Side-chain swaps in a minibinder against a MarR family regulator

The target was a DNA-binding MarR family transcriptional regulator from Actinomycetes.

Target sequence: MYAMSSEGSFNELVHEPIRLRICGLLRAVDELDFAVLRDTLGISDAALSKHLKVLATAGFVTSKKIASEARADARRLTWLRLTDVGRGVFDDHIRALRKIAAGTDAFA

Starting binder sequence: MSERERKRLEEYMFLEFVKLQQRARRMLEEGHSEEEILRAVREFERKLEELGVDNPALKRHVESLREFIEDFFR

Predicted starting complex, target first:
Amino acid sequence: MYAMSSEGSFNELVHEPIRLRICGLLRAVDELDFAVLRDTLGISDAALSKHLKVLATAGFVTSKKIASEARADARRLTWLRLTDVGRGVFDDHIRALRKIAAGTDAFA
Amino acid sequence: MSERERKRLEEYMFLEFVKLQQRARRMLEEGHSEEEILRAVREFERKLEELGVDNPALKRHVESLREFIEDFFR
């Protein structure tokens, strides 16, 4: 268990380059469509699904289906968002990165 | 324009599309007219043209957003 922190806490799951971008995009908007996220990142369905599964298993991301219309494929109506835990973990991670980048990491 | 500069511009416009989609959803929730929302989409399309961004996936996403808006008002 990671201690309560006012200084941030680095998270290796979030720090993977693709997953860092996923969390950053989901932090910036309320919800984001799977297909838009995939194409924004420039990766395959399989690659995005694998990263999302890692994040979902950790409790950081959730999805819901918007099943109102069948005009588009139902798969393209899957919306993604950070959970409250995921937002907190991401924010803590960014705080830790900012301290590292500024050269003010006290525990180094 | 180099290939790297073109890719950076595409990435920028993908991020701008993400913001447009969120903006359009908010405008729908706030009761903006169809015309107002579609104007925002057309402004984005014009910026794509001005910057010379010709990305098929991005264009399909813009078309899908337009169709979603039009269907909302039918």

All structures and binding outcomes here were predicted by computer, not measured.

1. Arg25Asn/Asp71Tyr was a predicted loss for binding. Arg25, on binder helix 1, had formed a salt bridge with target Glu31 and lain against target Trp79, whereas Asp71, on binder helix 3, had no steady partner. The variant could not be placed reliably, perhaps because asparagine is short and uncharged. The starting design remained the template, meaning the best design so far.

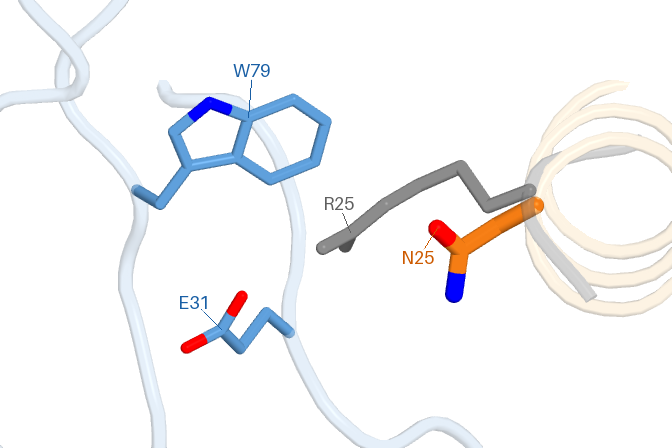
Arg25Asn laid onto the earlier pose, with the old side chain gray, the new one orange, and target Glu31 and Trp79 blue. Dashes in these pictures mark polar contacts in a single prediction; the text follows the consensus of the predictions, so the two can differ.

2. With Phe14Gln/Gln21Leu applied, predicted binding was reduced. On binder helix 1, Phe14 had rested on target Asp39 and Thr40, and Gln21 on target Trp79. No dependable pose emerged, and neither swap could be blamed alone.

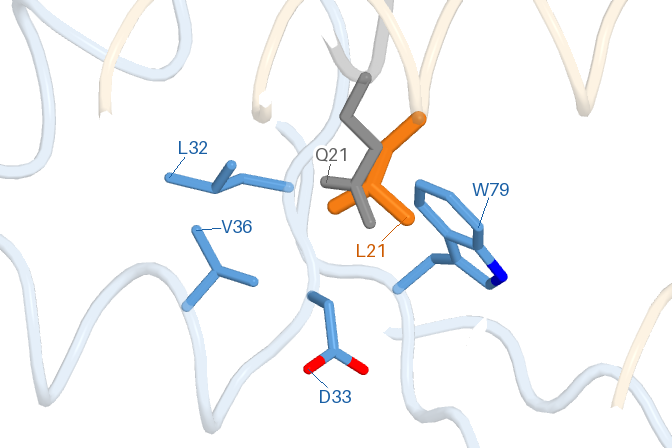
Gln21Leu among target Leu32, Asp33, Val36 and Trp79.

3. The Gln21His/Asp71Tyr form was expected to grip the target less tightly. Its placement was uncertain. A rigid histidine ring may have fitted beside target Trp79 less well than flexible glutamine, although the accompanying tyrosine could also have mattered.

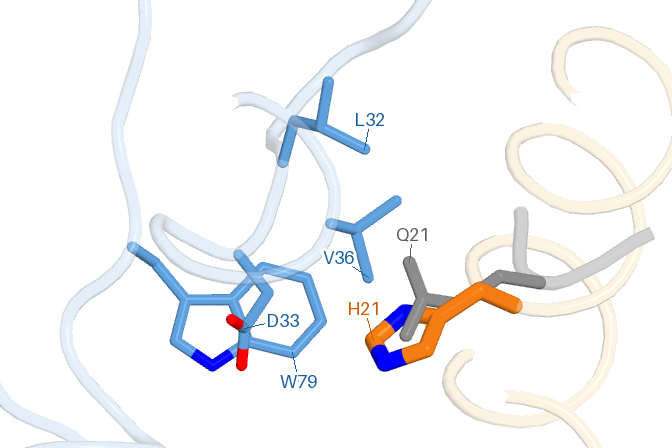
Gln21His with target Leu32, Asp33, Val36 and Trp79.

4. Gln22Asn/Arg25Lys left the modelled hold on the target tighter. Gln22, on binder helix 1, had touched target Val29 and hydrogen-bonded to target Asp30; the shorter asparagine bonded to the backbone of target Glu31 instead. Binder Lys25 preserved the salt bridge to that glutamate, and binder Ala57 came against target Asp39. Shortening one side chain while conserving the other's charge apparently suited this loop, and both swaps entered the template.

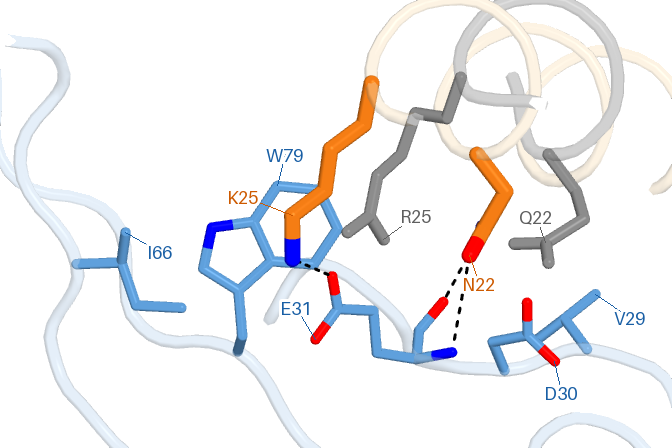
Gln22Asn/Arg25Lys beside target Val29, Asp30, Glu31 and Trp79.

5. For Gln21Asn/His61Ile, the computed consequence for complex formation was a loss. Binder Gln21 had hydrogen-bonded to target Asp33. His61, on binder helix 3, had nestled against target Ala35, Val36 and Asp39, hydrogen-bonding to the last. The new pose was unreliable, but both bonds were plausibly at risk, since asparagine has less reach and isoleucine's side chain cannot hydrogen-bond.

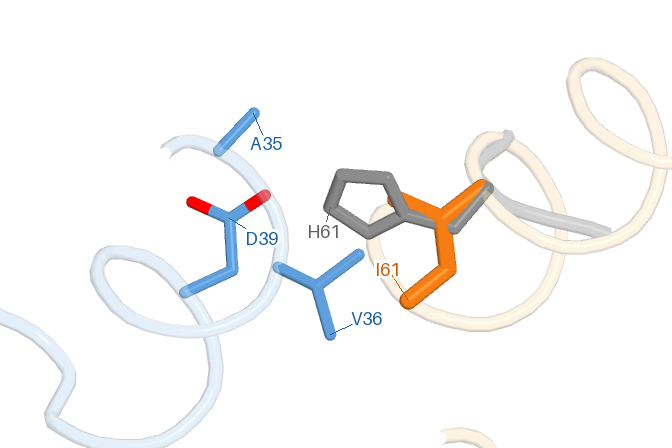
His61Ile laid onto the earlier pose, near target Ala35, Val36 and Asp39.

6. Asn22Ser/Ser64Thr was a large predicted gain for binding. Binder Ser22 traded the backbone bond at target Glu31 for one at Asp30 and settled against target Val29. Thr64, on binder helix 3, grazed target Leu77, where serine had made no steady contact. Binder Gln21 gained contact with target Val36 and a bond to the target's Asp33 backbone, while binder Ala57 eased off target Asp39. A smaller residue at binder position 22 may have let the helix seat better. Both swaps were carried forward.

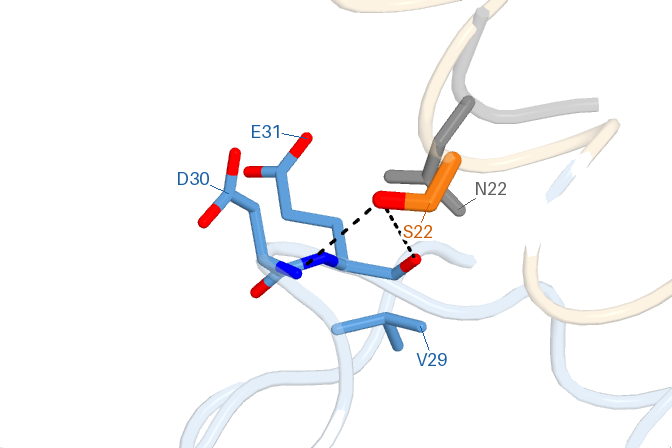
Asn22Ser beside target Val29, Asp30 and Glu31.

7. With Lys25Leu/Arg26Val applied, predicted binding was greatly reduced. These neighbors on binder helix 1 had formed salt bridges with target Glu31 and Asp30, respectively. Leucine lay against target Glu31, Ile66 and Trp79, while valine scarcely reached Asp30. Nonpolar contact seemed a poor substitute for charge pairing at this acidic loop.

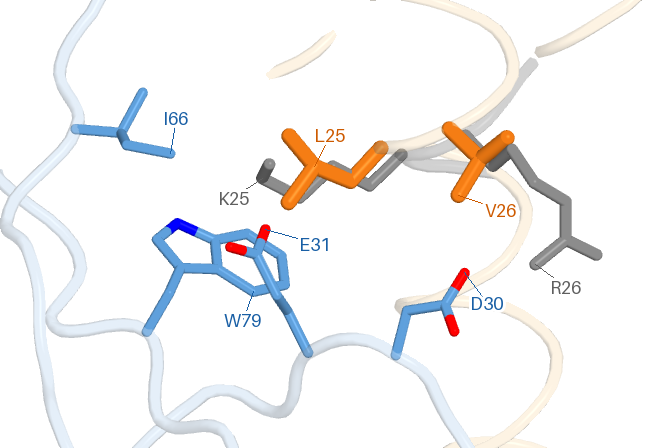
Lys25Leu/Arg26Val with target Asp30, Glu31, Ile66 and Trp79.

8. The Ser22Lys/Phe68Gln form was expected to grip far less tightly. Phe68, on binder helix 3, had covered target Ile66, Leu77 and Trp79. With no trustworthy pose, the reasons were conjectural: glutamine may have been too polar for that patch, and lysine too long for serine's place by target Val29 and Asp30.

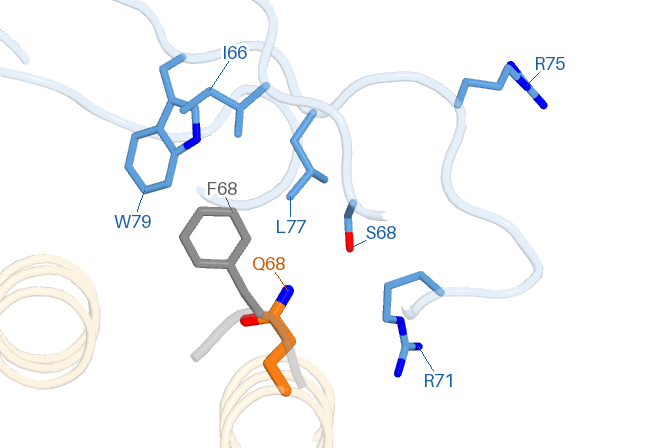
Phe68Gln near target Ile66, Arg75, Leu77 and Trp79.

9. Lys25Glu/Phe68Tyr left the modelled hold much looser than the template's. Binder Glu25 still touched target Trp79, but put a negative charge beside target Glu31, probably turning attraction into repulsion. Binder Tyr68 kept the ring's contacts with target Leu77 and Trp79, though not with Ile66.

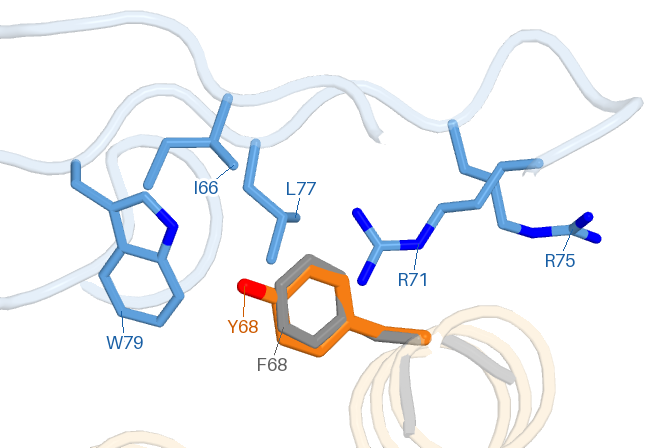
Phe68Tyr among target Ile66, Arg71, Arg75, Leu77 and Trp79.

10. For Phe14Ile/Glu29Gln, the computed effect on complex formation was a loss. Binder Ile14 reached target Thr40 but no longer Asp39. Gln29, on binder helix 1, removed a like charge near target Glu31 and only brushed it. Any electrostatic relief was apparently outweighed, perhaps by losing the broad aromatic ring.

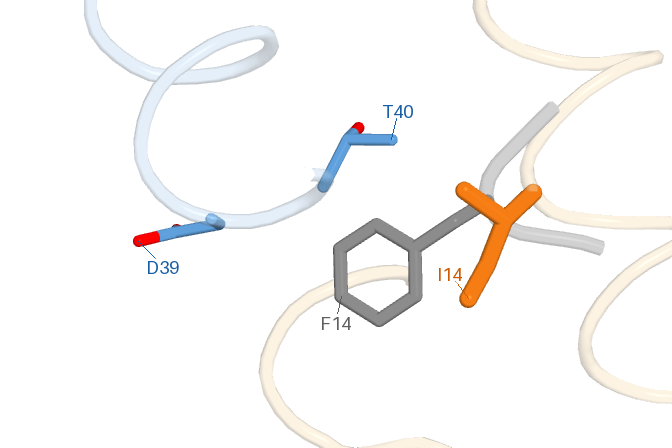
Phe14Ile beside target Asp39 and Thr40.

11. Val18Ile/Lys25Arg was a non-event for predicted binding. Ile18, on binder helix 1, added target Val36 and Thr40 to valine's partners, Val29 and Leu32. Binder Arg25 kept the bridge to target Glu31 and touched target Ile66 and Trp79, but lay near the target's positive Lys64. Binder Gln21 gained a hydrogen bond to target Asp33 and lost contact with target Val36. Gains and costs may have cancelled, and the template stood.

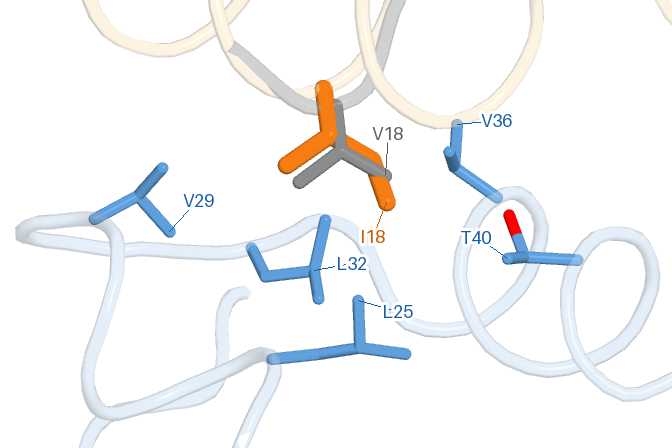
Val18Ile among target Leu25, Val29, Leu32, Val36 and Thr40.

12. With Phe17Tyr/Ser22Leu applied, expected binding fell sharply. Phe17, on binder helix 1, had leaned on target Val36. No convincing pose was found. Leucine may have crowded the target loop where serine had bonded to the Asp30 backbone, or tyrosine's hydroxyl may have been hard to accommodate.

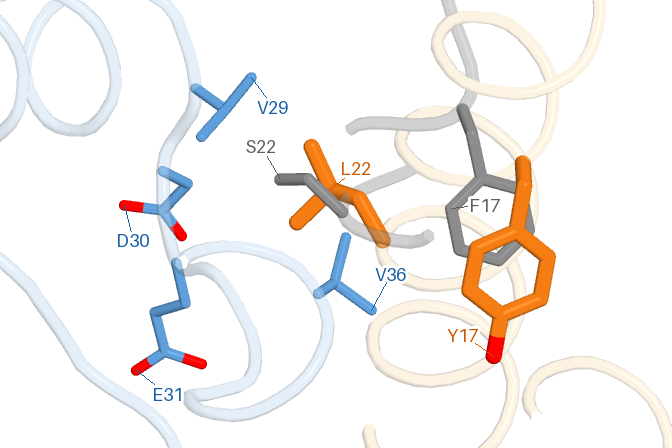
Phe17Tyr/Ser22Leu with target Val29, Asp30, Glu31 and Val36.

13. The Arg26Lys/Phe68Tyr form was predicted to grip more tightly. Binder Lys26 retained the salt bridge to target Asp30, binder Tyr68 sat on target Leu77 and Trp79 without reaching Ile66, and binder Glu67 gained contact with target Arg75. These modest shifts did not clearly explain the gain. Tyrosine's presence here did suggest that the charge reversal had been the trouble in step 9. Both swaps joined the template.

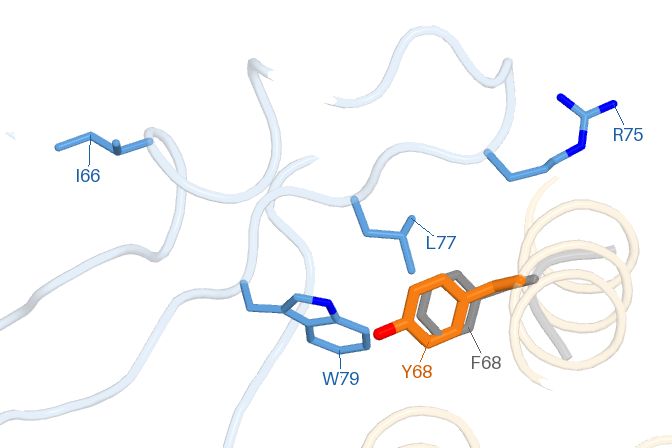
Phe68Tyr beside target Ile66, Arg75, Leu77 and Trp79.

14. Phe14Arg/Gln21Met left the computed hold much looser. Binder Arg14 only skimmed target Asp39 and Thr40, despite a charge complementary to aspartate. Binder Met21 touched target Asp33, Val36, Leu77 and Trp79 but lacked glutamine's bond to the Asp33 backbone. The ring, the bond or both seemed worth more than the added contacts.

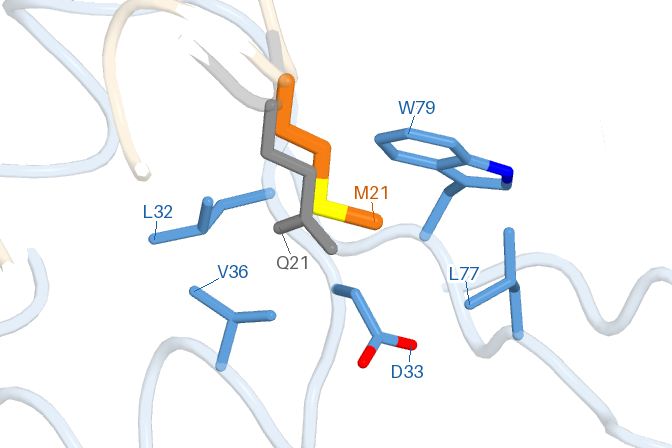
Gln21Met among target Leu32, Asp33, Val36, Leu77 and Trp79.

15. Glu11Arg/Ala57Leu made no real difference to modelled complex formation. Position 11, on binder helix 1, had no steady partner with either charge. Leu57, on binder helix 3, pressed on target Asp39, which alanine had hardly reached, but a charged partner probably offered leucine little. Neither swap was kept.

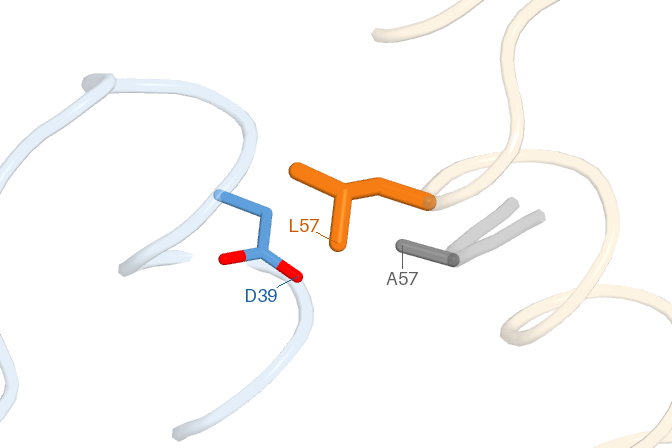
Ala57Leu next to target Asp39.

16. Glu29Asn/Tyr68Ile was about neutral for predicted binding. Binder Asn29 removed the like charge near target Glu31, and binder Ile68 still covered target Leu77 and Trp79, suggesting that this patch did not strictly need a ring. Binder Asp71 met target Arg71, while binder Glu67 no longer lay against target Arg75. The template was unchanged.

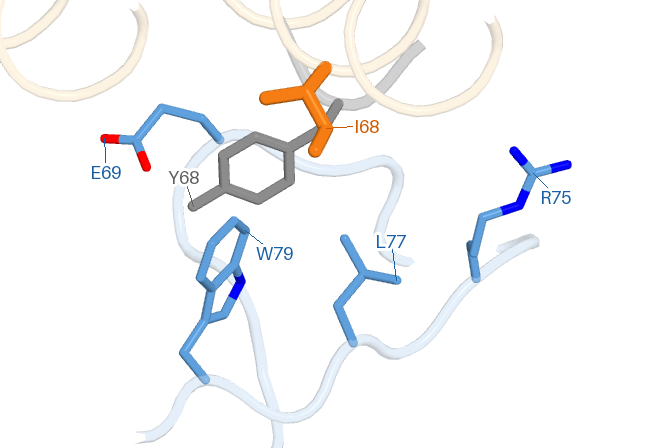
Tyr68Ile with target Glu69, Arg75, Leu77 and Trp79.

17. With Phe14Thr/Arg60Phe applied, computed binding was reduced. Like isoleucine earlier, binder Thr14 touched target Thr40 but lost Asp39. Phe60, on binder helix 3, lay against target Arg75, which arginine had only grazed, yet this apparently could not make up for the smaller side chain at binder position 14.

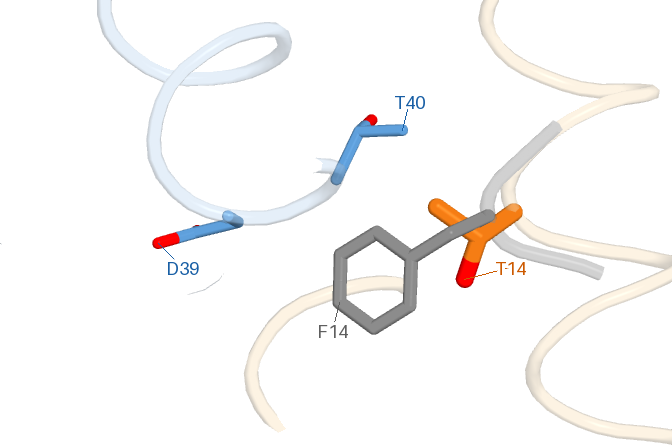
Phe14Thr beside target Asp39 and Thr40.

18. The Ser22Asp/Leu38Phe form was expected to grip about as tightly as the template. Binder Asp22 kept serine's contact with target Val29 and its bond to the target's Asp30 backbone, despite the like charge, so size may have mattered more than charge here. Binder Val18 lost touch with target Val29, and position 38, on binder helix 2, had no steady target contact before or after. Neither swap was retained.

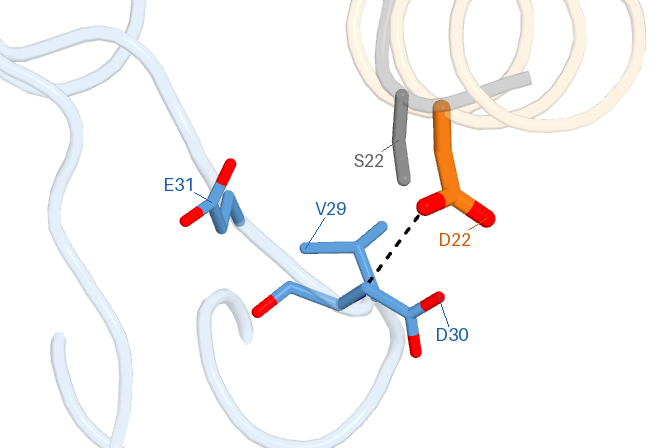
Ser22Asp beside target Val29, Asp30 and Glu31.

19. Phe17Val/Thr64Gly left the predicted hold far looser. Binder Val17 still met target Val36, but binder Gly64 lost threonine's light contacts with target Arg75 and Leu77. Valine buries less surface than phenylalanine, and glycine tends to destabilize helices; either may have outweighed a new salt bridge from binder Asp71 to target Arg75.

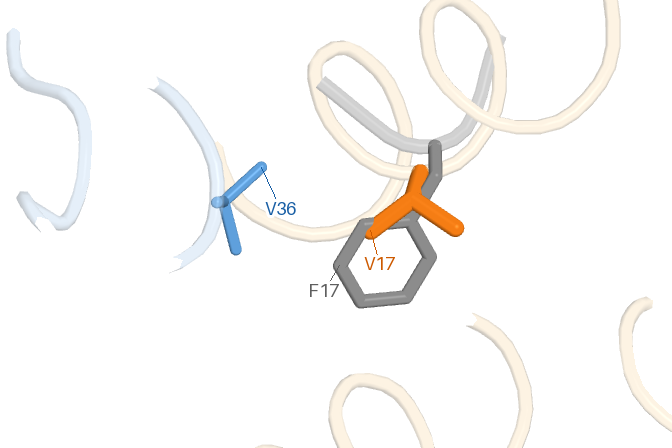
Phe17Val next to target Val36.

The best design overall was the template from step 13, predicted to bind far better than the start. It carried Gln22Ser/Arg25Lys/Arg26Lys/Ser64Thr/Phe68Tyr, and its interface was modelled with confidence.

Final binder sequence: MSERERKRLEEYMFLEFVKLQSRAKKMLEEGHSEEEILRAVREFERKLEELGVDNPALKRHVETLREYIEDFFR

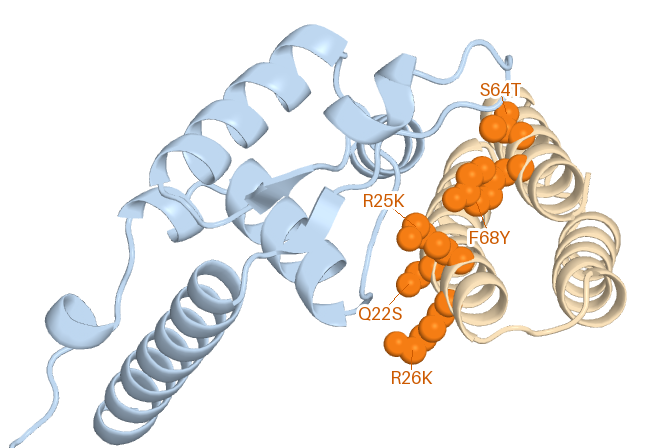
The final complex, with the target pale blue, the binder pale orange and side chains that differ from the start as orange spheres.

Because swaps came in pairs, preferences at single positions remained inferences. On binder helix 1, the predictions favored phenylalanine at 14 over target Asp39 and Thr40, phenylalanine at 17 on target Val36, and valine or isoleucine at 18 against target Val29 and Leu32. Facing the target loop, they favored glutamine at 21 to bond with the target's Asp33 backbone, a small hydrogen-bonding residue such as serine at 22, and positive charges at 25 and 26 to pair with target Glu31 and Asp30.

On binder helix 3, they favored histidine at 61 by target Asp39, threonine at 64, and a sizeable, mostly nonpolar side chain at 68 over target Leu77 and Trp79. They disfavored binders that replaced Phe14, Phe17, Gln21 or His61, put a long or bulky residue at 22, removed or reversed the positive charges at 25 and 26, or placed glycine at 64 or glutamine at 68.